# Fitting a minibinder to the surface of Rpo8

How does a small protein grip a surface where aromatic and aliphatic side chains lie among charges and exposed backbone groups? It has to cover the greasy parts while replacing the hydrogen bonds that polar groups give up when water leaves. Our target, the DNA-directed RNA polymerase subunit Rpo8 from Acidilobus, poses this problem to an 85-residue minibinder. All structures and binding outcomes here are a model's predictions, not measurements.

Target sequence: MVSLSLEVKDVQPSKLEGVKIARAEGQSETVTFDVIESIYTVNSGDKIEIVIDESKPNDLDSFEFCGHGYLAADESKGFTLLSLWGILFKFAPPLGLKADTKYYLCMRRVKG

Starting binder: MTKEEAMAELMKILDKELNKDGDVEVPKASPEEKAKIKEAVKKVAQQRFSNFLKKYGVDNLAFLKDKIPEDLDAVLAGLPPKKKQ

Each step makes one or more substitutions in the incumbent, the best binder so far.

## The binder's first loop and fourth helix

Problem 1. Would Lys28→Arg likely compromise the binder's hold on the target?

Solution. Unlikely; the predicted hold stays about the same, and the incumbent stands. Lysine rests against target Asp61, whereas arginine hydrogen-bonds to that residue's backbone. The exchange appears to be an even one.

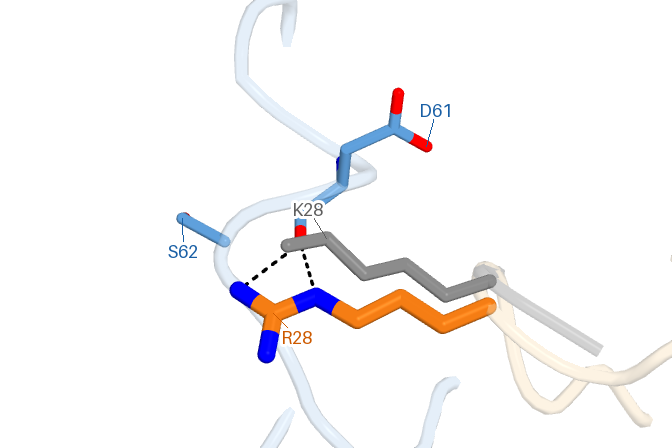
Lys28→Arg near target Asp61 and Ser62, with the old side chain gray, the new one orange and target residues blue. Each close-up shows one of several predicted models, with close polar atoms joined by dashes; the description keeps to bonds found in a majority of the models.

Problem 2. What consequence does Pro69→Phe have for binding?

Solution. Predicted binding becomes weaker, so proline stays. In the fourth helix it touches target Tyr70 and Trp85, but phenylalanine keeps only Tyr70, and binder Leu79 parts from target Ala72. The large ring may fit poorly despite its aromatic neighbours.

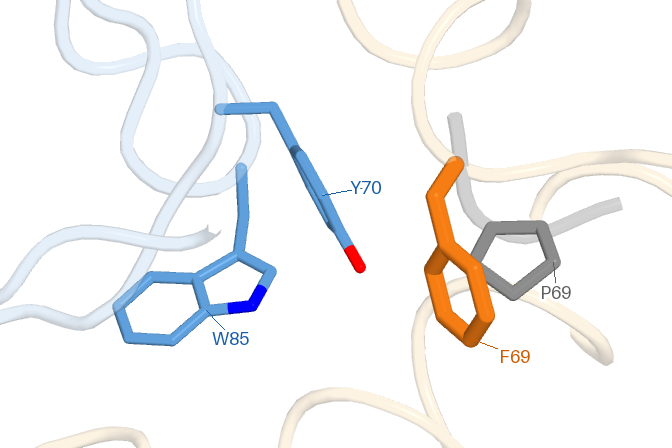
Pro69→Phe with target Tyr70 and Trp85.

Problem 3. Is Glu25→Phe enhancing, neutral or detrimental for affinity?

Solution. Enhancing, the model predicts, and this becomes the incumbent. The loop residue keeps its backbone hydrogen bond with target Cys66 and now also lies against Leu60 and Cys66. Binder Val24, Val26 and Pro27 gain contacts too. A nonpolar side chain probably covers this patch better than a carboxylate can.

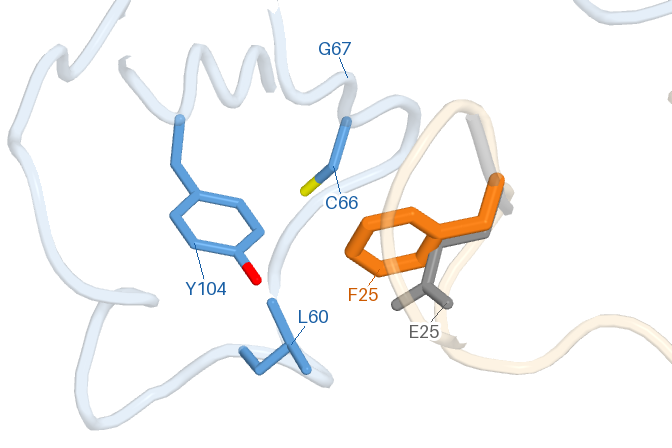
Glu25→Phe with target Leu60, Cys66, Gly67 and Tyr104.

Problem 4. Is the effect of Asp73→Gln on affinity positive, negative or null?

Solution. Strongly negative in the prediction, and aspartate remains. From the fourth helix it hydrogen-bonds to target Ser83 and to the backbone of Tyr70 and Trp85. Glutamine loses this network and merely grazes target Ala72. The site seems to need the short reach of aspartate, its charge, or both.

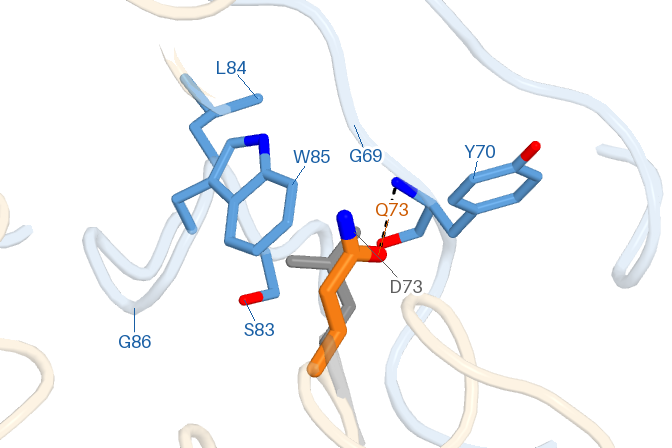
Asp73→Gln with target Tyr70, Ser83, Trp85 and their neighbours.

## The second and fourth helices

Problem 5. Are Arg48→Lys and Leu76→Glu together favourable or unfavourable for binding?

Solution. Very unfavourable, as computed, and neither is kept. In the second helix, lysine preserves arginine's salt bridge to target Asp34 and hydrogen bond to the Gly86 backbone, but no longer packs against Gly86 or Leu88. In the fourth, glutamate gives up leucine's contact with target Trp85 and Gly86, and the binder shifts on the target. A charge is plausibly unwelcome against tryptophan, but we cannot divide the blame.

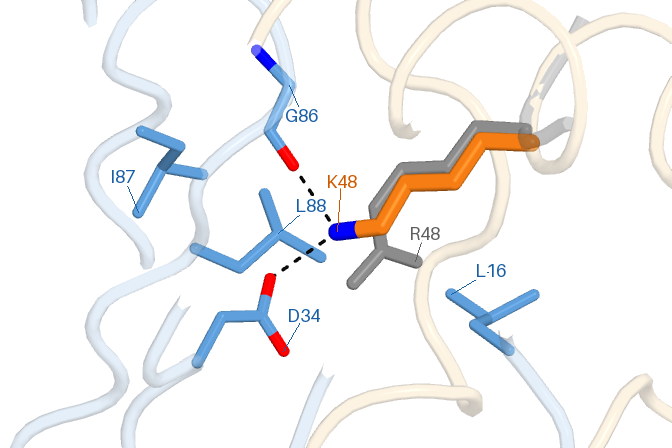
Arg48→Lys with target Leu16, Asp34, Gly86, Ile87 and Leu88.

Problem 6. Would Arg48→Lys with Pro69→Ile likely compromise the hold?

Solution. Yes, the modelled hold loosens, and the incumbent stays. Lysine again keeps the salt bridge but loses target Leu88. Isoleucine touches target Trp85 as well as Tyr70, while binder Asp73 loses a backbone hydrogen bond with target Ser83. Either substitution could be responsible.

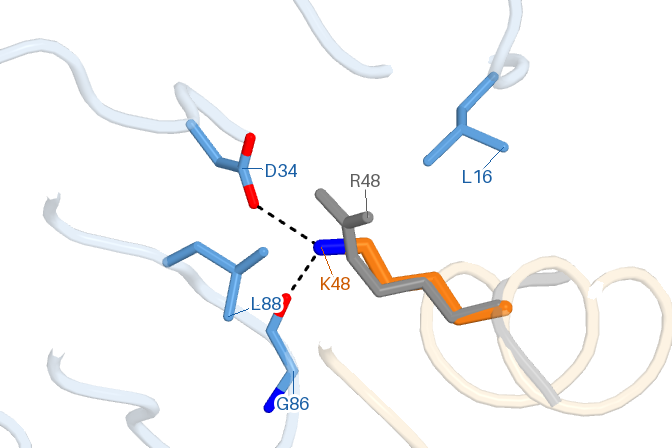
Arg48→Lys with target Leu16, Asp34, Gly86 and Leu88.

Problem 7. What does Ala40→Leu do to binding?

Solution. Very little; predicted binding is about unchanged, and alanine is retained. Either residue meets target Ile39 from the second helix. The extra bulk finds no new partner, and contacts elsewhere are both gained and lost.

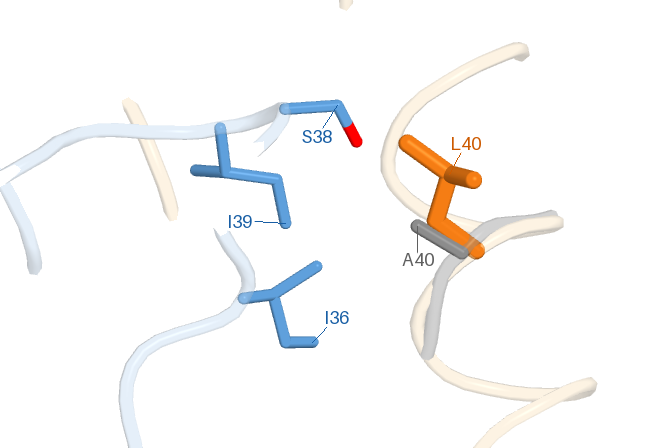
Ala40→Leu with target Ile36, Ser38 and Ile39.

## The loop along the target's strand

Problem 8. How would you classify Asp23→Asn: enhancing, neutral or detrimental?

Solution. Enhancing for computed affinity, and Asn23 joins Phe25 in the incumbent. The backbone hydrogen bond with target His68 and the contact with Trp85 persist, while the salt bridge to target Lys102 becomes a hydrogen bond. Binder Val24 and Val41 actually lose some packing, so the contacts do not explain the gain. One possibility is that a neutral amide costs less to withdraw from water.

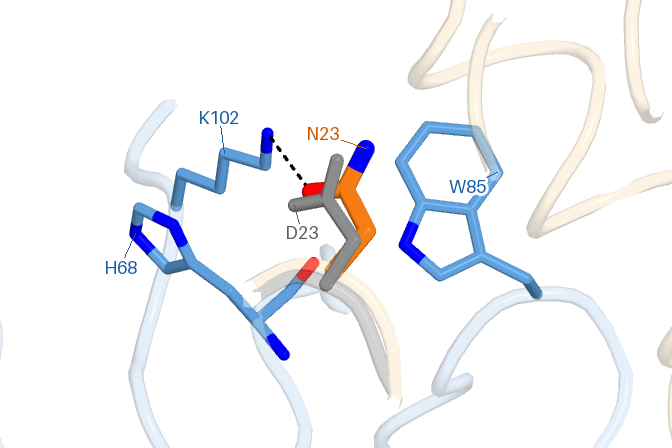
Asp23→Asn with target His68, Trp85 and Lys102.

Problem 9. Is the joint effect of Phe25→Tyr and Leu72→Arg positive, negative or null?

Solution. Negative for predicted affinity, so both are dropped. Tyrosine keeps phenylalanine's contacts and adds a hydrogen bond to target Asp61. Arginine, in the fourth helix, loses leucine's contact with target Trp85, and binder Leu18 also leaves that ring. Uncovering the tryptophan is a plausible cause, though the substitutions are not separated.

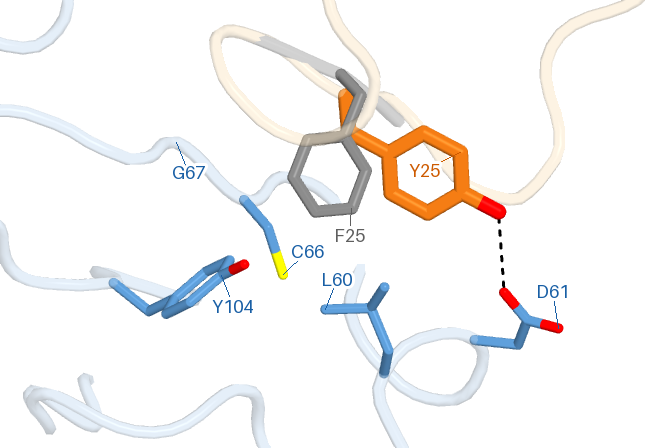
Phe25→Tyr with target Leu60, Asp61, Cys66, Gly67 and Tyr104.

Problem 10. Is Phe25→Gly favourable or unfavourable for binding?

Solution. Unfavourable in the model, and the incumbent holds. Glycine still makes the backbone hydrogen bond with target Cys66, but has no side chain to lay against Leu60 and Cys66. This suggests that the packing itself matters, although a more flexible loop could add to the cost.

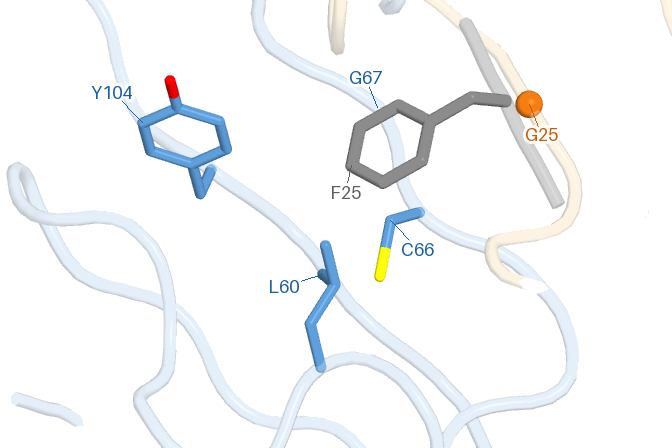
Phe25→Gly with target Leu60, Cys66, Gly67 and Tyr104.

## The second helix and the connecting loops

Problem 11. Would Arg48→Phe be likely to loosen the binder's grip?

Solution. Yes, the predicted grip is far weaker, and arginine stays. Phenylalanine still touches target Leu16 and Gly86, but forfeits the Asp34 salt bridge, the hydrogen bond to the Gly86 backbone and the Leu88 contact. Binder Ala77 loses Leu88 as well. Nonpolar bulk apparently cannot replace a charged hydrogen-bond donor here.

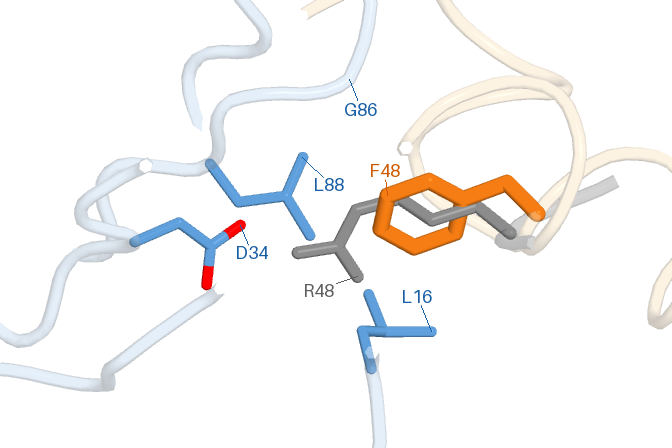
Arg48→Phe with target Leu16, Asp34, Gly86 and Leu88.

Problem 12. What consequence do Phe25→Ile and Lys67→Asn together have for binding?

Solution. Modelled binding becomes stronger, and both enter the incumbent. Isoleucine covers target Leu60 and Cys66 as phenylalanine does, and keeps the backbone hydrogen bond. Binder position 67, in a loop, has no lasting contact with the target before or after. Elsewhere, binder Pro27 gains target Asp61 and binder Asp73 gains Trp85, while binder Val24 and Val26 lose contacts. These mixed changes offer no clear explanation, and neither substitution can claim the credit alone.

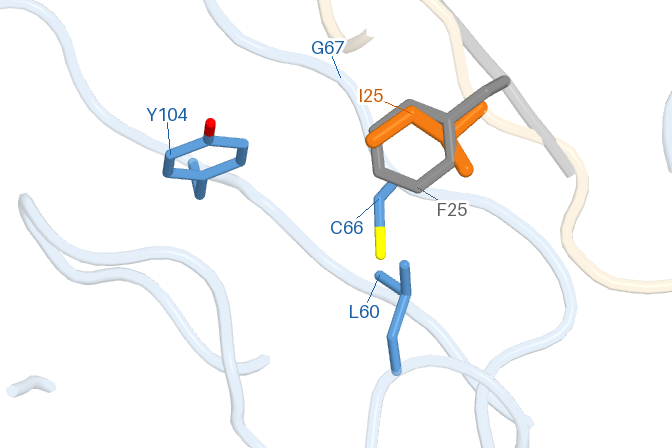
Phe25→Ile with target Leu60, Cys66, Gly67 and Tyr104.

## The fourth helix and the tail

Problem 13. Is Pro69→Ile by itself enhancing, neutral or detrimental?

Solution. About neutral for predicted affinity, so proline remains. Both residues lie against target Trp85, and binder Ala74 picks up target Ala72. This points toward Arg48→Lys as the liability in step 6, although the incumbent has changed since then.

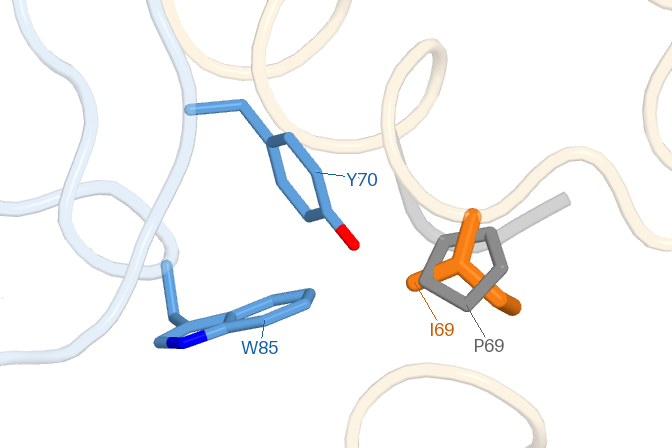
Pro69→Ile with target Tyr70 and Trp85.

Problem 14. Do Leu76→Phe and Lys82→Tyr together have a positive, negative or null effect?

Solution. Strongly negative for computed affinity, and neither is adopted. In the tail, tyrosine trades lysine's hydrogen bond to the backbone of target Leu71 for broad contact from Leu71 to Asp74 and with Ala99. Phenylalanine keeps target Trp85 but loses Gly86, and binder Leu14, Leu18 and Pro69 all come away from Trp85. The wider footprint of the tail apparently cannot offset the losses.

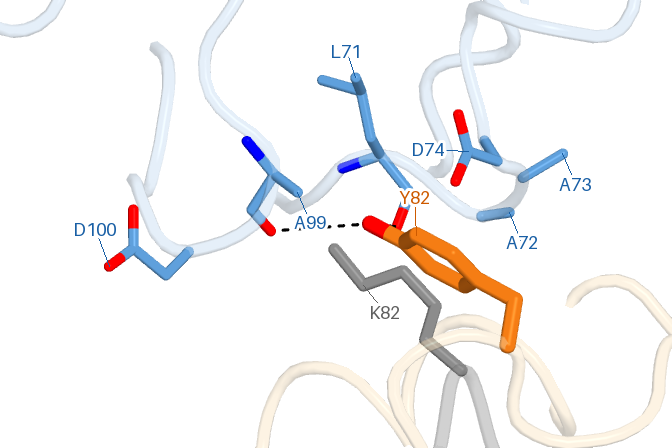
Lys82→Tyr with target Leu71 through Asp74, Ala99 and Asp100.

Problem 15. Is Leu76→Phe alone favourable or unfavourable?

Solution. Very unfavourable for predicted binding, and leucine stays. The ring touches target Trp85 and Gly86, as leucine does. However, binder Leu72 loses Trp85, and binder Asp73 loses backbone hydrogen bonds with target Tyr70 and Ser83. The larger side chain probably displaces its neighbours, and this substitution could account for step 14 by itself.

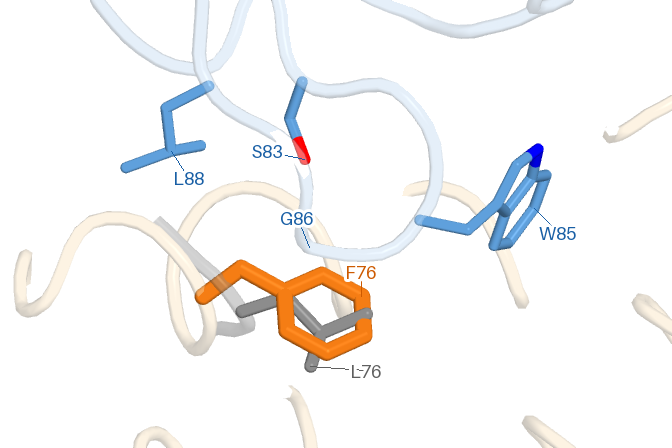
Leu76→Phe with target Ser83, Trp85, Gly86 and Leu88.

Problem 16. Would Lys82→Leu likely compromise the hold?

Solution. Unlikely; the expected hold is much the same, and lysine is retained. Leucine gives up the hydrogen bond to target Leu71 and the contact with Ala72, meeting Ala73 and Ala99 instead. The tail seems to tolerate either arrangement.

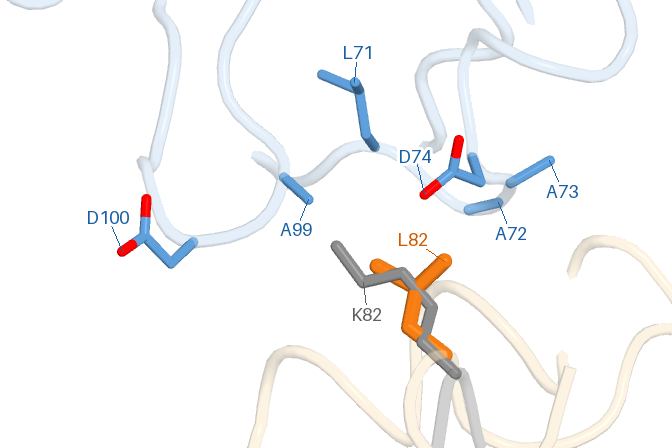
Lys82→Leu with target Leu71 through Asp74, Ala99 and Asp100.

## The whole interface

The best design carries Asp23→Asn, Glu25→Ile and Lys67→Asn, and its predicted binding is far better than that of the starting binder.

Final binder: MTKEEAMAELMKILDKELNKDGNVIVPKASPEEKAKIKEAVKKVAQQRFSNFLKKYGVDNLAFLKDNIPEDLDAVLAGLPPKKKQ

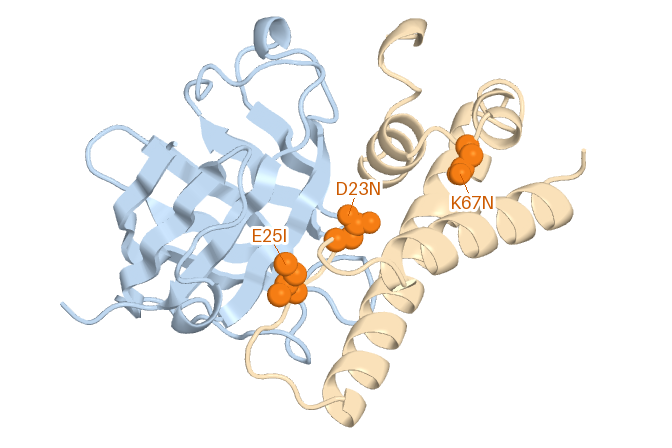
The final complex, with the target pale blue, the binder pale orange and side chains that differ from the start as orange spheres.

What, then, does Rpo8 want from a binder? The predictions favour nonpolar cover for target Trp85, supplied by binder Leu14, Leu18, Leu72 and Leu76, beside precisely placed polar groups. Binder Asp73 offers a short carboxylate to target Ser83 and the nearby backbone, while binder Arg48 pairs with target Asp34 and reaches Leu88. Along the target's strand, they favour backbone pairing, with neutral asparagine at binder position 23 and a hydrophobic side chain, isoleucine or phenylalanine, at 25.

The predictions disfavour phenylalanine at binder positions 48, 69 and 76, glutamine at 73, and glycine or glutamate at 25. Lysine at 48 and charges at 72 or 76 are suspect, though seen only in paired substitutions. Positions 28, 40 and 82 appear indifferent to the single substitutions tried. Above all, the predictions favour refining the loop along the strand while preserving the fit of binder Arg48, Asp73 and Leu76.